# A minibinder for a DUF6375 family protein

The surface covered by this binder includes the target's N-terminus, a hydrophobic patch along a helix, and neighboring loops and helices dotted with charges. The target is a DUF6375 family protein from Micromonosporaceae, possibly a single domain of it, and the binder has 87 residues.

Target: MKIWAGYGSEHSMNLVMIGHFATAGDAEAVEQAIEEMETVAHLEMEAGRLVVGEPSRRYPEALSNAIRALHLYSLGPTELEQFCYNVTTKRYDNTVIIRTDESDVSAYLKLLLDKGARIEVFSGHDFPEQAKSL

Starting binder: MSAEVRLISVDDGYYSLTFTLEDDSDLLAIVRVQEVPIDDEDTYYVDFFKFKNGDNGPIVDAKIPKFPTKEEALEKAIKFIKEFLNS

Predicted complex (target, then binder):
């Protein structure tokens, strides 16, 4: 899913996604859910069961188990590779901040949405001081 | 806010169909029908992401209903598009 135009390539988006939660506990649970999905996705990629850039209808079993455990049922099978991208996640109190240069970010948006976040998304190219101050 | 939509682009992906609603270079909304067969069930989600003006940039407002058939999901996707265009 491409959110902005005019930034060189789809891998230079400088996106900032902000999830605002009702409690710090909710934000912490989401931070942990992201780490779990990223860990499992990287392991499946290393094993060759998840191939970045090759669409599939199949869920690697470890990923489907993680999805069920975390209640992330809205994730499509072609979105799972997004957890293998170079994405950084930080938490401050009730807020989770996710940064990436990738344009394909629907897995993260759905994860934040499924966990009840109010979501802001912008490019650091348009809002450089806001992106820097986070 | 009243959105002006000047372009609706359609991308027929491998397991999804995406409608992107734009005004000039600004992304206004995305409607996507996606296959989600996690439990070997025929399941389709319609991702409706709206991008609204906020104090510090776009705020995402979204709905992701599910449907047992592609036809029902497509019907809902078209309804979301029509509702957005009339808002």
């Amino acid at each position: 899913m491409k959110i902005w135009a005019g930034y060189g390539s789809e891998h230079s988006m400088n996106l900032v996604m902000i999830g605002h939660f009702a409690t710090a506990g909710d934000a912490e649970a989401v931070e942990q859910a992201i780490e779990e999905m990223e860990t499992v996705a990287h392991l499946e990629m290393e094993a060759g069961r998840l191939v970045v850039g090759e669409p599939s209808r199949r869920y690697p079993e470890a990923l489907s188990n993680a999805i069920r455990a975390l209640h992330l049922y809205s994730l499509g099978p072609t979105e799972l590779e997004q957890f293998c991208y170079n994405v950084t996640t930080k938490r401050y109190d009730n807020t989770v901040i996710i940064r990436t240069d990738e344009s394909d970010v629907s897995a993260y948006l759905k994860l934040l949405l499924d966990k009840g976040a109010r979501i802001e998304v912008f490019s650091g190219h348009d809002f450089p001081e806001q992106a820097k101050s986070l | 806010m009243s959105a002006e939509v000047r372009l609706i682009s359609v991308d027929d992906g491998y397991y999804s169909l995406t409608f992107t609603l734009e005004d000039d270079s600004d992304l206004l909304a995305i409607v996507r029908v996606q296959e989600v067969p996690i439990d070997d069930e025929d399941t389709y989600y319609v991702d409706f992401f709206k991008f609204k003006n906020g104090d510090n940039g776009p705020i995402v407002d979204a709905k992701i209903p599910k449907f047992p058939t592609k036809e029902e999901a497509l019907e809902k996707a078209i309804k979301f598009i029509k509702e957005f265009l009339n808002s």

All structures and binding effects here are model predictions, and none is an experimental measurement. Each candidate changes the best binder so far, called the template, and is compared with it. The starting binder is the first template.

## 1. I30H+T43S

Binder I30, in strand 3, rests on target M1, while T43 has no lasting target contact. The candidate is predicted to bind much worse. The model cannot place it reliably, so there are no contacts to explain the drop, and the template stays.

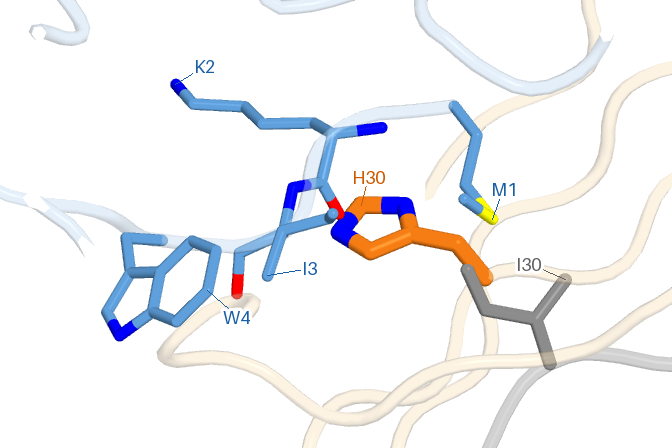
I30H overlaid on the template's pose near target M1, K2, I3 and W4, with the old side chain gray, the new one orange and target residues blue. In every panel, a dashed line is a polar contact in that particular model; the description keeps to bonds found in a majority of the models.

## 2. I30H+N56I

The change at I30, beside target M1, now accompanies one at loop residue N56, which grazes target F122 and F127. Computed binding goes down sharply, again without a trustworthy pose. The shared I30H is a suspect in this template, but it has not been tested alone.

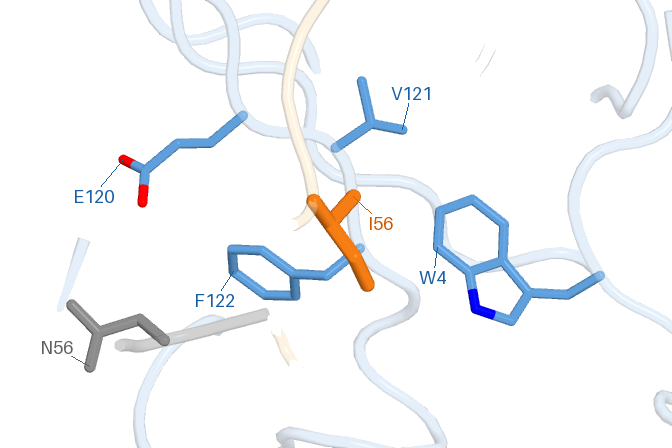
N56I overlaid on the template's pose near target W4, E120, V121 and F122.

## 3. E35D+V36A

E35 forms a salt bridge with target R57, and V36 lies against target G76. This pair ranks far worse, and its position on the target is uncertain. Both side chains get shorter, so they may no longer reach their partners.

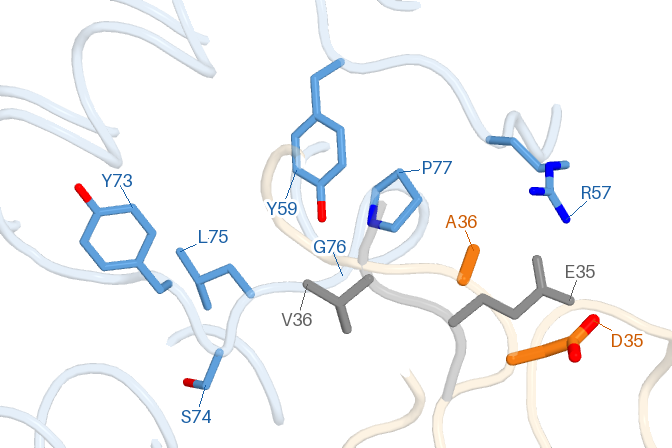
E35D+V36A overlaid on the template's pose near target R57, L75, G76 and P77.

## 4. Q34Y+D47P

Q34 touches target E79 and hydrogen-bonds to target K110. D47, in strand 4, makes a salt bridge with that lysine but also sits near the like-charged E79. The result is a much poorer predicted binder with no dependable pose. Proline removes the charge and a backbone NH, which could disturb the strand.

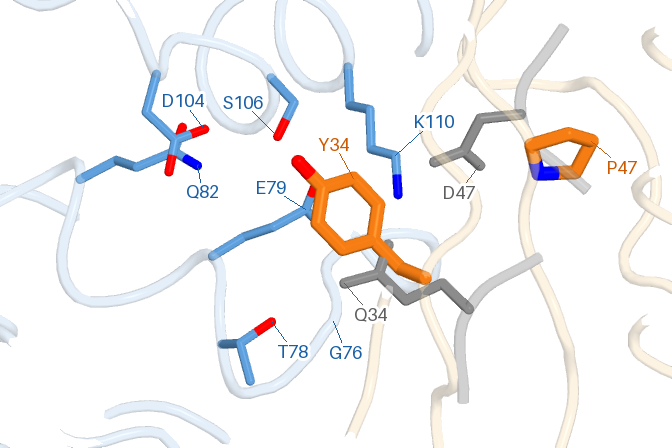
Q34Y+D47P overlaid on the template's pose near target E79, S106 and K110.

## 5. F51D+V60E

F51 leans on target I3, and V60, in strand 5, has no stable target contact. These changes are expected to hurt badly, and no clear binding mode emerges. Carboxylates are plausibly costly replacements for hydrophobic side chains near a nonpolar surface.

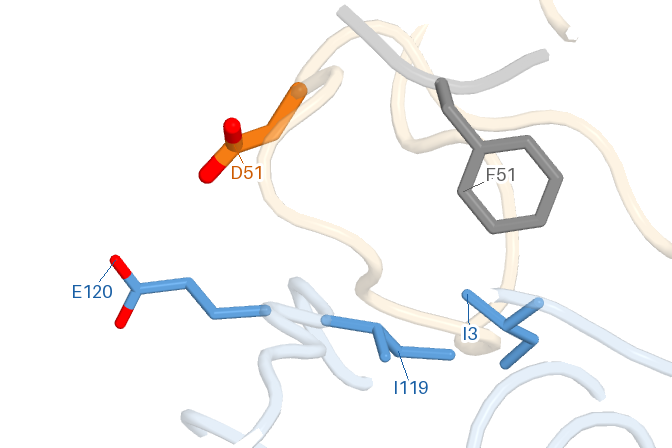
F51D overlaid on the template's pose near target I3, I119 and E120.

## 6. F51V+V60I

The same positions, F51 against target I3 and the unengaged V60, now stay hydrophobic. The candidate ranks worse.

V51 loses hold of the target, while I60 reaches target V121. Binder P58 and I59 pick up target F127 and E120, respectively, and D47 stops packing against target K110. The lost aromatic contact may outweigh these gains. The template is unchanged.

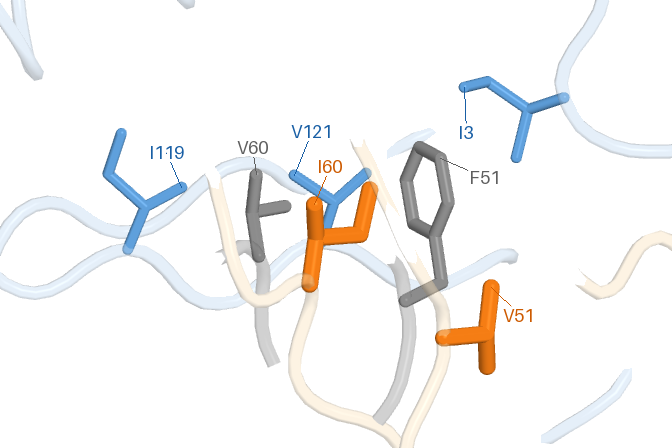
F51V+V60I with target I3, I119 and V121.

## 7. L27Y+Q34H

L27 contacts target I3, and Q34 lies between target E79 and K110. Computed binding goes down steeply, leaving the complex poorly defined. Either ring might fit less easily than the flexible side chain it replaces.

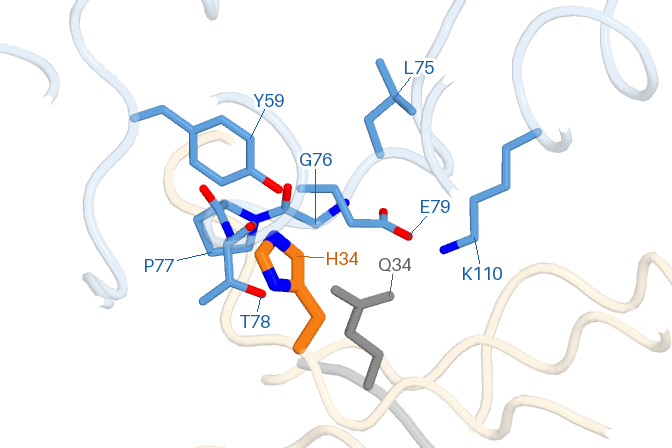
Q34H overlaid on the template's pose near target G76, E79 and K110.

## 8. E35D+D47E

E35 pairs with target R57, and D47 with target K110. Although both keep their charge, the candidate is predicted to bind far worse and cannot be placed with confidence. Salt bridges depend on distance, so one methylene more or less may matter.

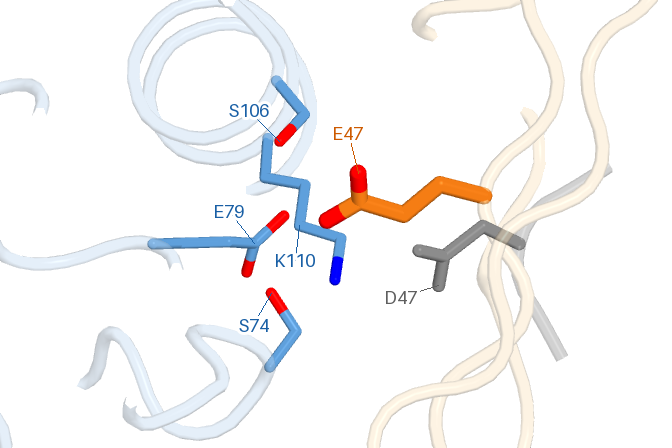
D47E overlaid on the template's pose near target S74, E79, S106 and K110.

## 9. I38L+F49L

Loop residue I38 nestles against target Y59, S64 and I67, and its backbone hydrogen-bonds to target R68. F49 covers target M1 and L109. This is a far poorer predicted binder, lacking a reliable pose. Leucine is hydrophobic too, so shape may be the problem at either site.

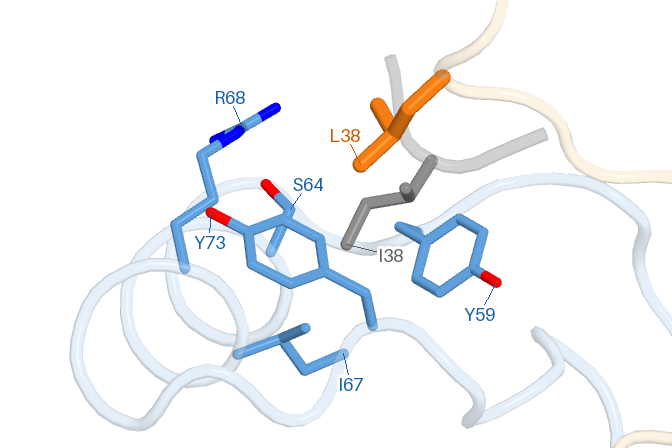
I38L overlaid on the template's pose near target Y59, S64, I67 and R68.

## 10. R32F+I64V

R32 forms a salt bridge with target E79 and a hydrogen bond to target S106, close to the like-charged K110. Binder I64 touches target K110 and L113. The pair ranks much worse, and its docking is unresolved. Phenylalanine cannot supply arginine's polar bonds, and valine offers less surface, so both could contribute.

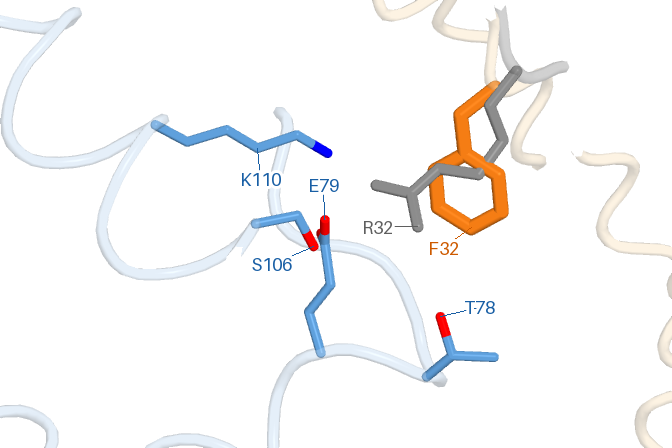
R32F with target T78, E79, S106 and K110.

## 11. Y14W+D47F

Loop residue Y14 rests on target P55, and D47 pairs with target K110. The changes are expected to hurt severely, and the model settles on no convincing arrangement. Proline, glutamate and phenylalanine at 47 all accompany large drops, which hints that aspartate fits specifically, though each comes with a second change.

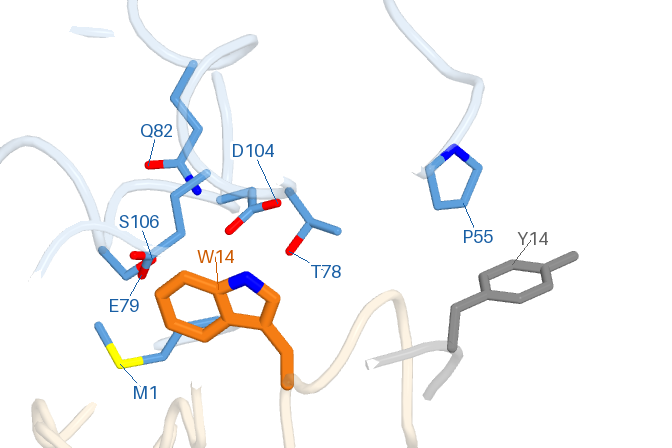
Y14W overlaid on the template's pose near target P55, T78 and Q82.

## 12. L27F+V60M

L27 sits against target I3, while V60 makes no persistent contact with the target. Computed binding goes down a long way, with no credible pose to inspect. As with tyrosine, a ring may be too bulky at 27, but V60M could share the blame.

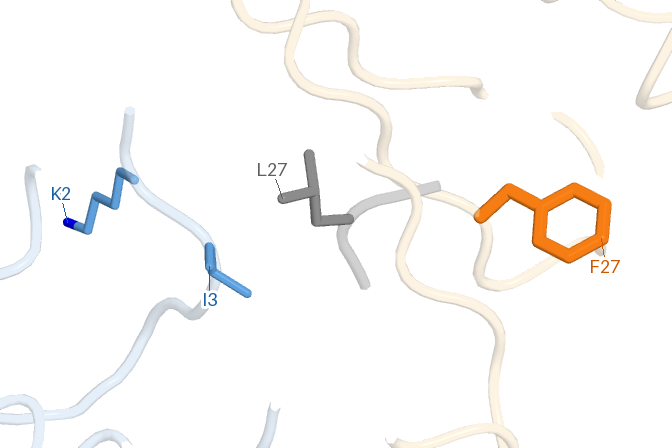
L27F overlaid on the template's pose near target K2 and I3.

## 13. L27A+F51K

L27 and F51 both contact target I3. The candidate is predicted to bind much worse, and its placement is doubtful. Shrinking one residue and charging the other probably strips I3 of its hydrophobic cover.

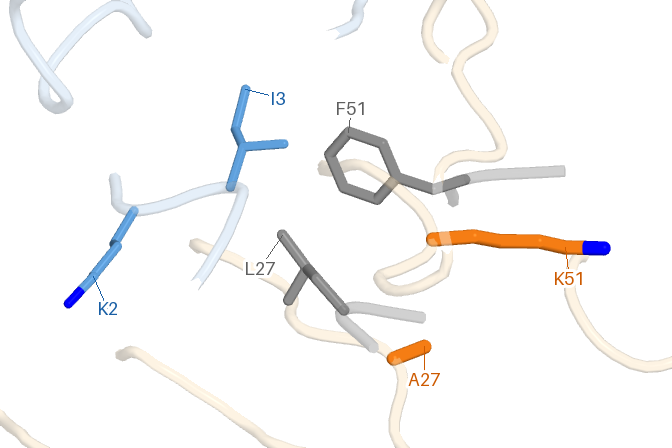
L27A+F51K overlaid on the template's pose near target K2 and I3.

## 14. F49Y+F51K

These strand 4 phenylalanines meet target M1 and L109 (F49) and I3 (F51). The candidate ranks far worse and has no well-supported pose. An added hydroxyl and a positive charge may both be poor matches for this greasy patch.

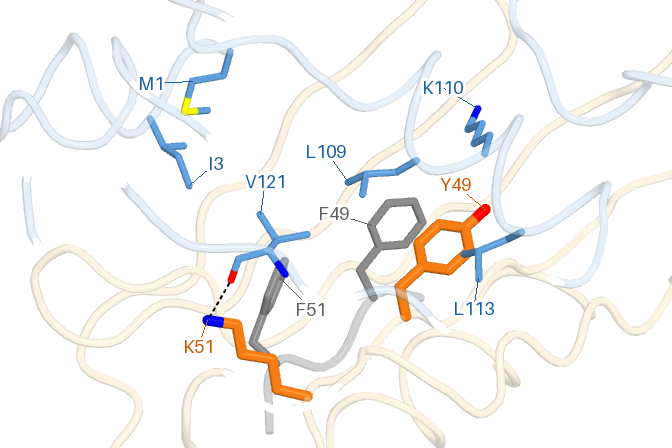
F49Y+F51K with target M1, I3, L109 and L113.

## 15. Y15S+Q34F

Loop residue Y15 spreads over target P55, S56, R57 and T78, and Q34 contacts target E79 and K110. Together the changes give a much poorer predicted binder.

S15 only brushes target R57. F34 lies against target G76 and E79 but cannot hydrogen-bond to K110. Losing the broad tyrosine contact, the hydrogen bond, or both is the likely cause. The starting binder remains the template.

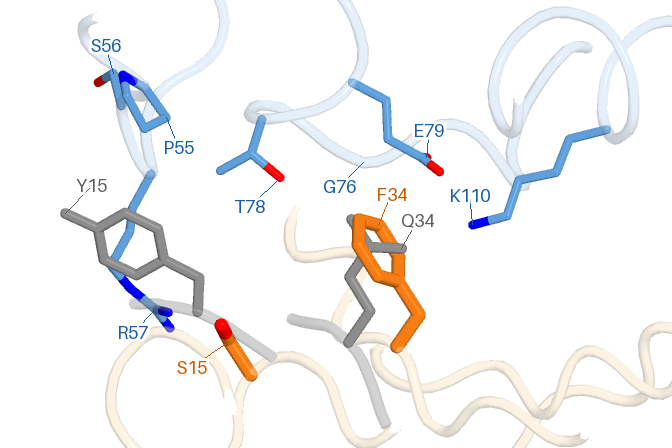
Y15S+Q34F with target P55, S56, R57, G76, E79 and K110.

## 16. I30L+P58W

I30 rests on target M1, and P58, in strand 5, only skims target I119 and E120. This candidate is predicted to bind better and becomes the template.

L30 meets target W4. W58 lies against target M1 and I3 and forms a backbone-to-backbone hydrogen bond with target V121. Nearby, binder V60 makes a similar bond with target I119. Replacing proline frees a backbone NH and adds a large ring, which probably helps strand 5 pair with the target's strand, though I30L may also contribute.

Elsewhere, binder Y15 shifts from target T78 to P77, V36 gains target L75, and L27 lets go of target I3.

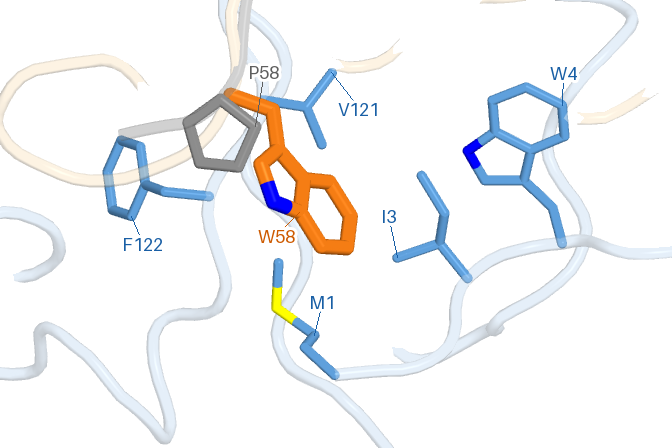
P58W with target M1, I3, W4, V121 and F122.

## 17. D39I+V60M

In the new template, loop residue D39 makes a salt bridge with target R68. V60 touches target I119 and V121, alongside its backbone bond. Computed binding goes down, so neither change is kept.

M60 retains those contacts and adds target W4 and L109, and binder E22 gains a salt bridge with target K2. However, I39 makes no lasting target contact, and Q34 loses a hydrogen bond to target E79. The lost polar interactions may cost more than the additions return.

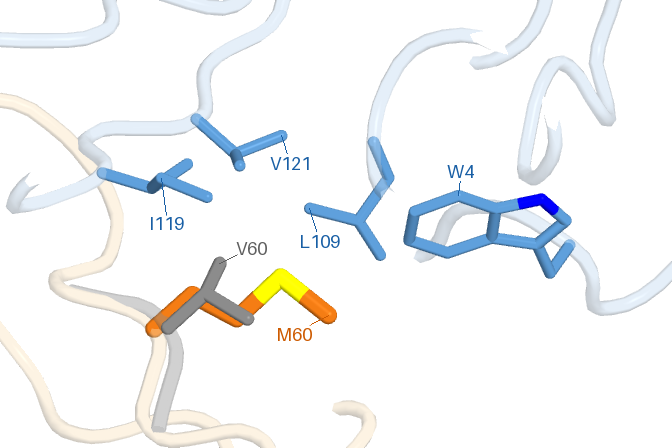
V60M with target W4, L109, I119 and V121.

## 18. L30H+N56I

L30 contacts target W4, and N56 touches and hydrogen-bonds to target Q130. The pair ranks better and is carried forward in the template.

H30 rests on target M1 and hydrogen-bonds to the backbone of target K2. I56 lies against target F122, F127 and Q130, an aromatic-rich corner that plausibly suits a hydrophobic side chain. Binder L27 regains target I3, and E22 meets target W4 as F51 leaves it.

This sequence differs from candidate 2 only in having W58 instead of P58, so that change accounts for the large predicted gap between them. It may anchor a pose in which H30 and I56 can be useful.

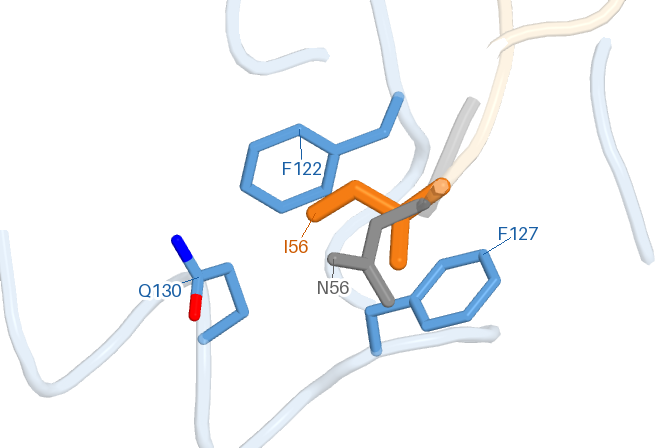
N56I with target F122, F127 and Q130.

## 19. F49L+I56P

F49 covers target M1, L109 and L113, and I56 contacts target F122, F127 and Q130. These changes are expected to hurt, and the template stays.

P56 keeps the same partners, but L49 only grazes target L109. Binder E22, V36 and W58 lose contact with target W4, G76 and A5, respectively, while Q34 gains a hydrogen bond to the backbone of target S74. Losing the ring at 49 seems the likelier cause, although proline could also strain the loop.

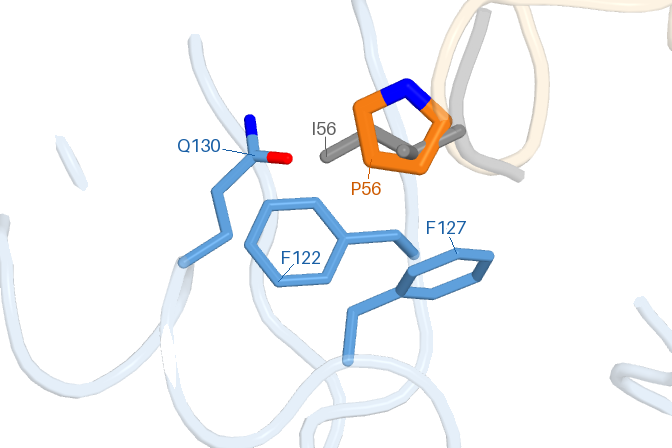
I56P with target F122, F127 and Q130.

## What this target wants from a binder

The best design is candidate 18, carrying I30H+N56I+P58W. It is predicted to bind far better than the start, with a confidently modelled interface.

Final binder: MSAEVRLISVDDGYYSLTFTLEDDSDLLAHVRVQEVPIDDEDTYYVDFFKFKNGDIGWIVDAKIPKFPTKEEALEKAIKFIKEFLNS

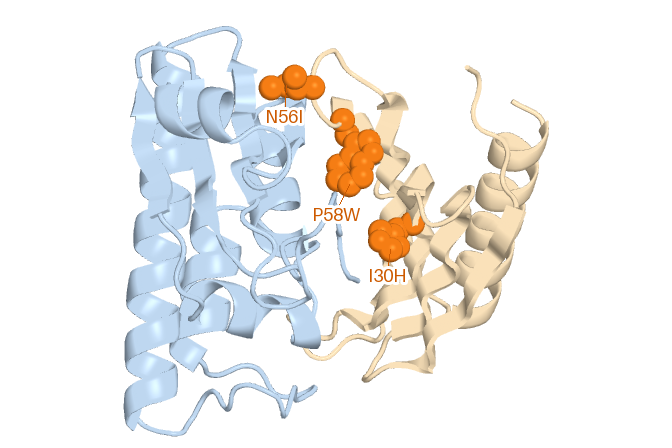
The final complex, with the target pale blue, the binder pale orange and side chains that differ from the start as orange spheres.

The predictions favor a binder strand paired with target I119 and V121 through the backbones of positions 60 and 58, with tryptophan at 58 covering target I3, W4 and A5. With W58 present, they favor the combination of histidine at 30, bonding to the target's K2 backbone, and isoleucine at 56, against target F122 and F127.

They also favor keeping the binder's hydrophobic contacts: L27 and F51 on target I3, F49 on target M1, L109 and L113, Y15 over the target's P55 loop, and I38 beside target Y59 and I67. Charges should stay matched, with binder R32 facing target E79, and binder E35, D39 and D47 facing target R57, R68 and K110, respectively.

The predictions disfavor smaller or charged residues in place of F49 or F51, rings at 27 or 34, removed or resized salt-bridge partners, and proline at 58. These warnings are tentative for any single position, because changes come in pairs and most are tested only on the starting binder.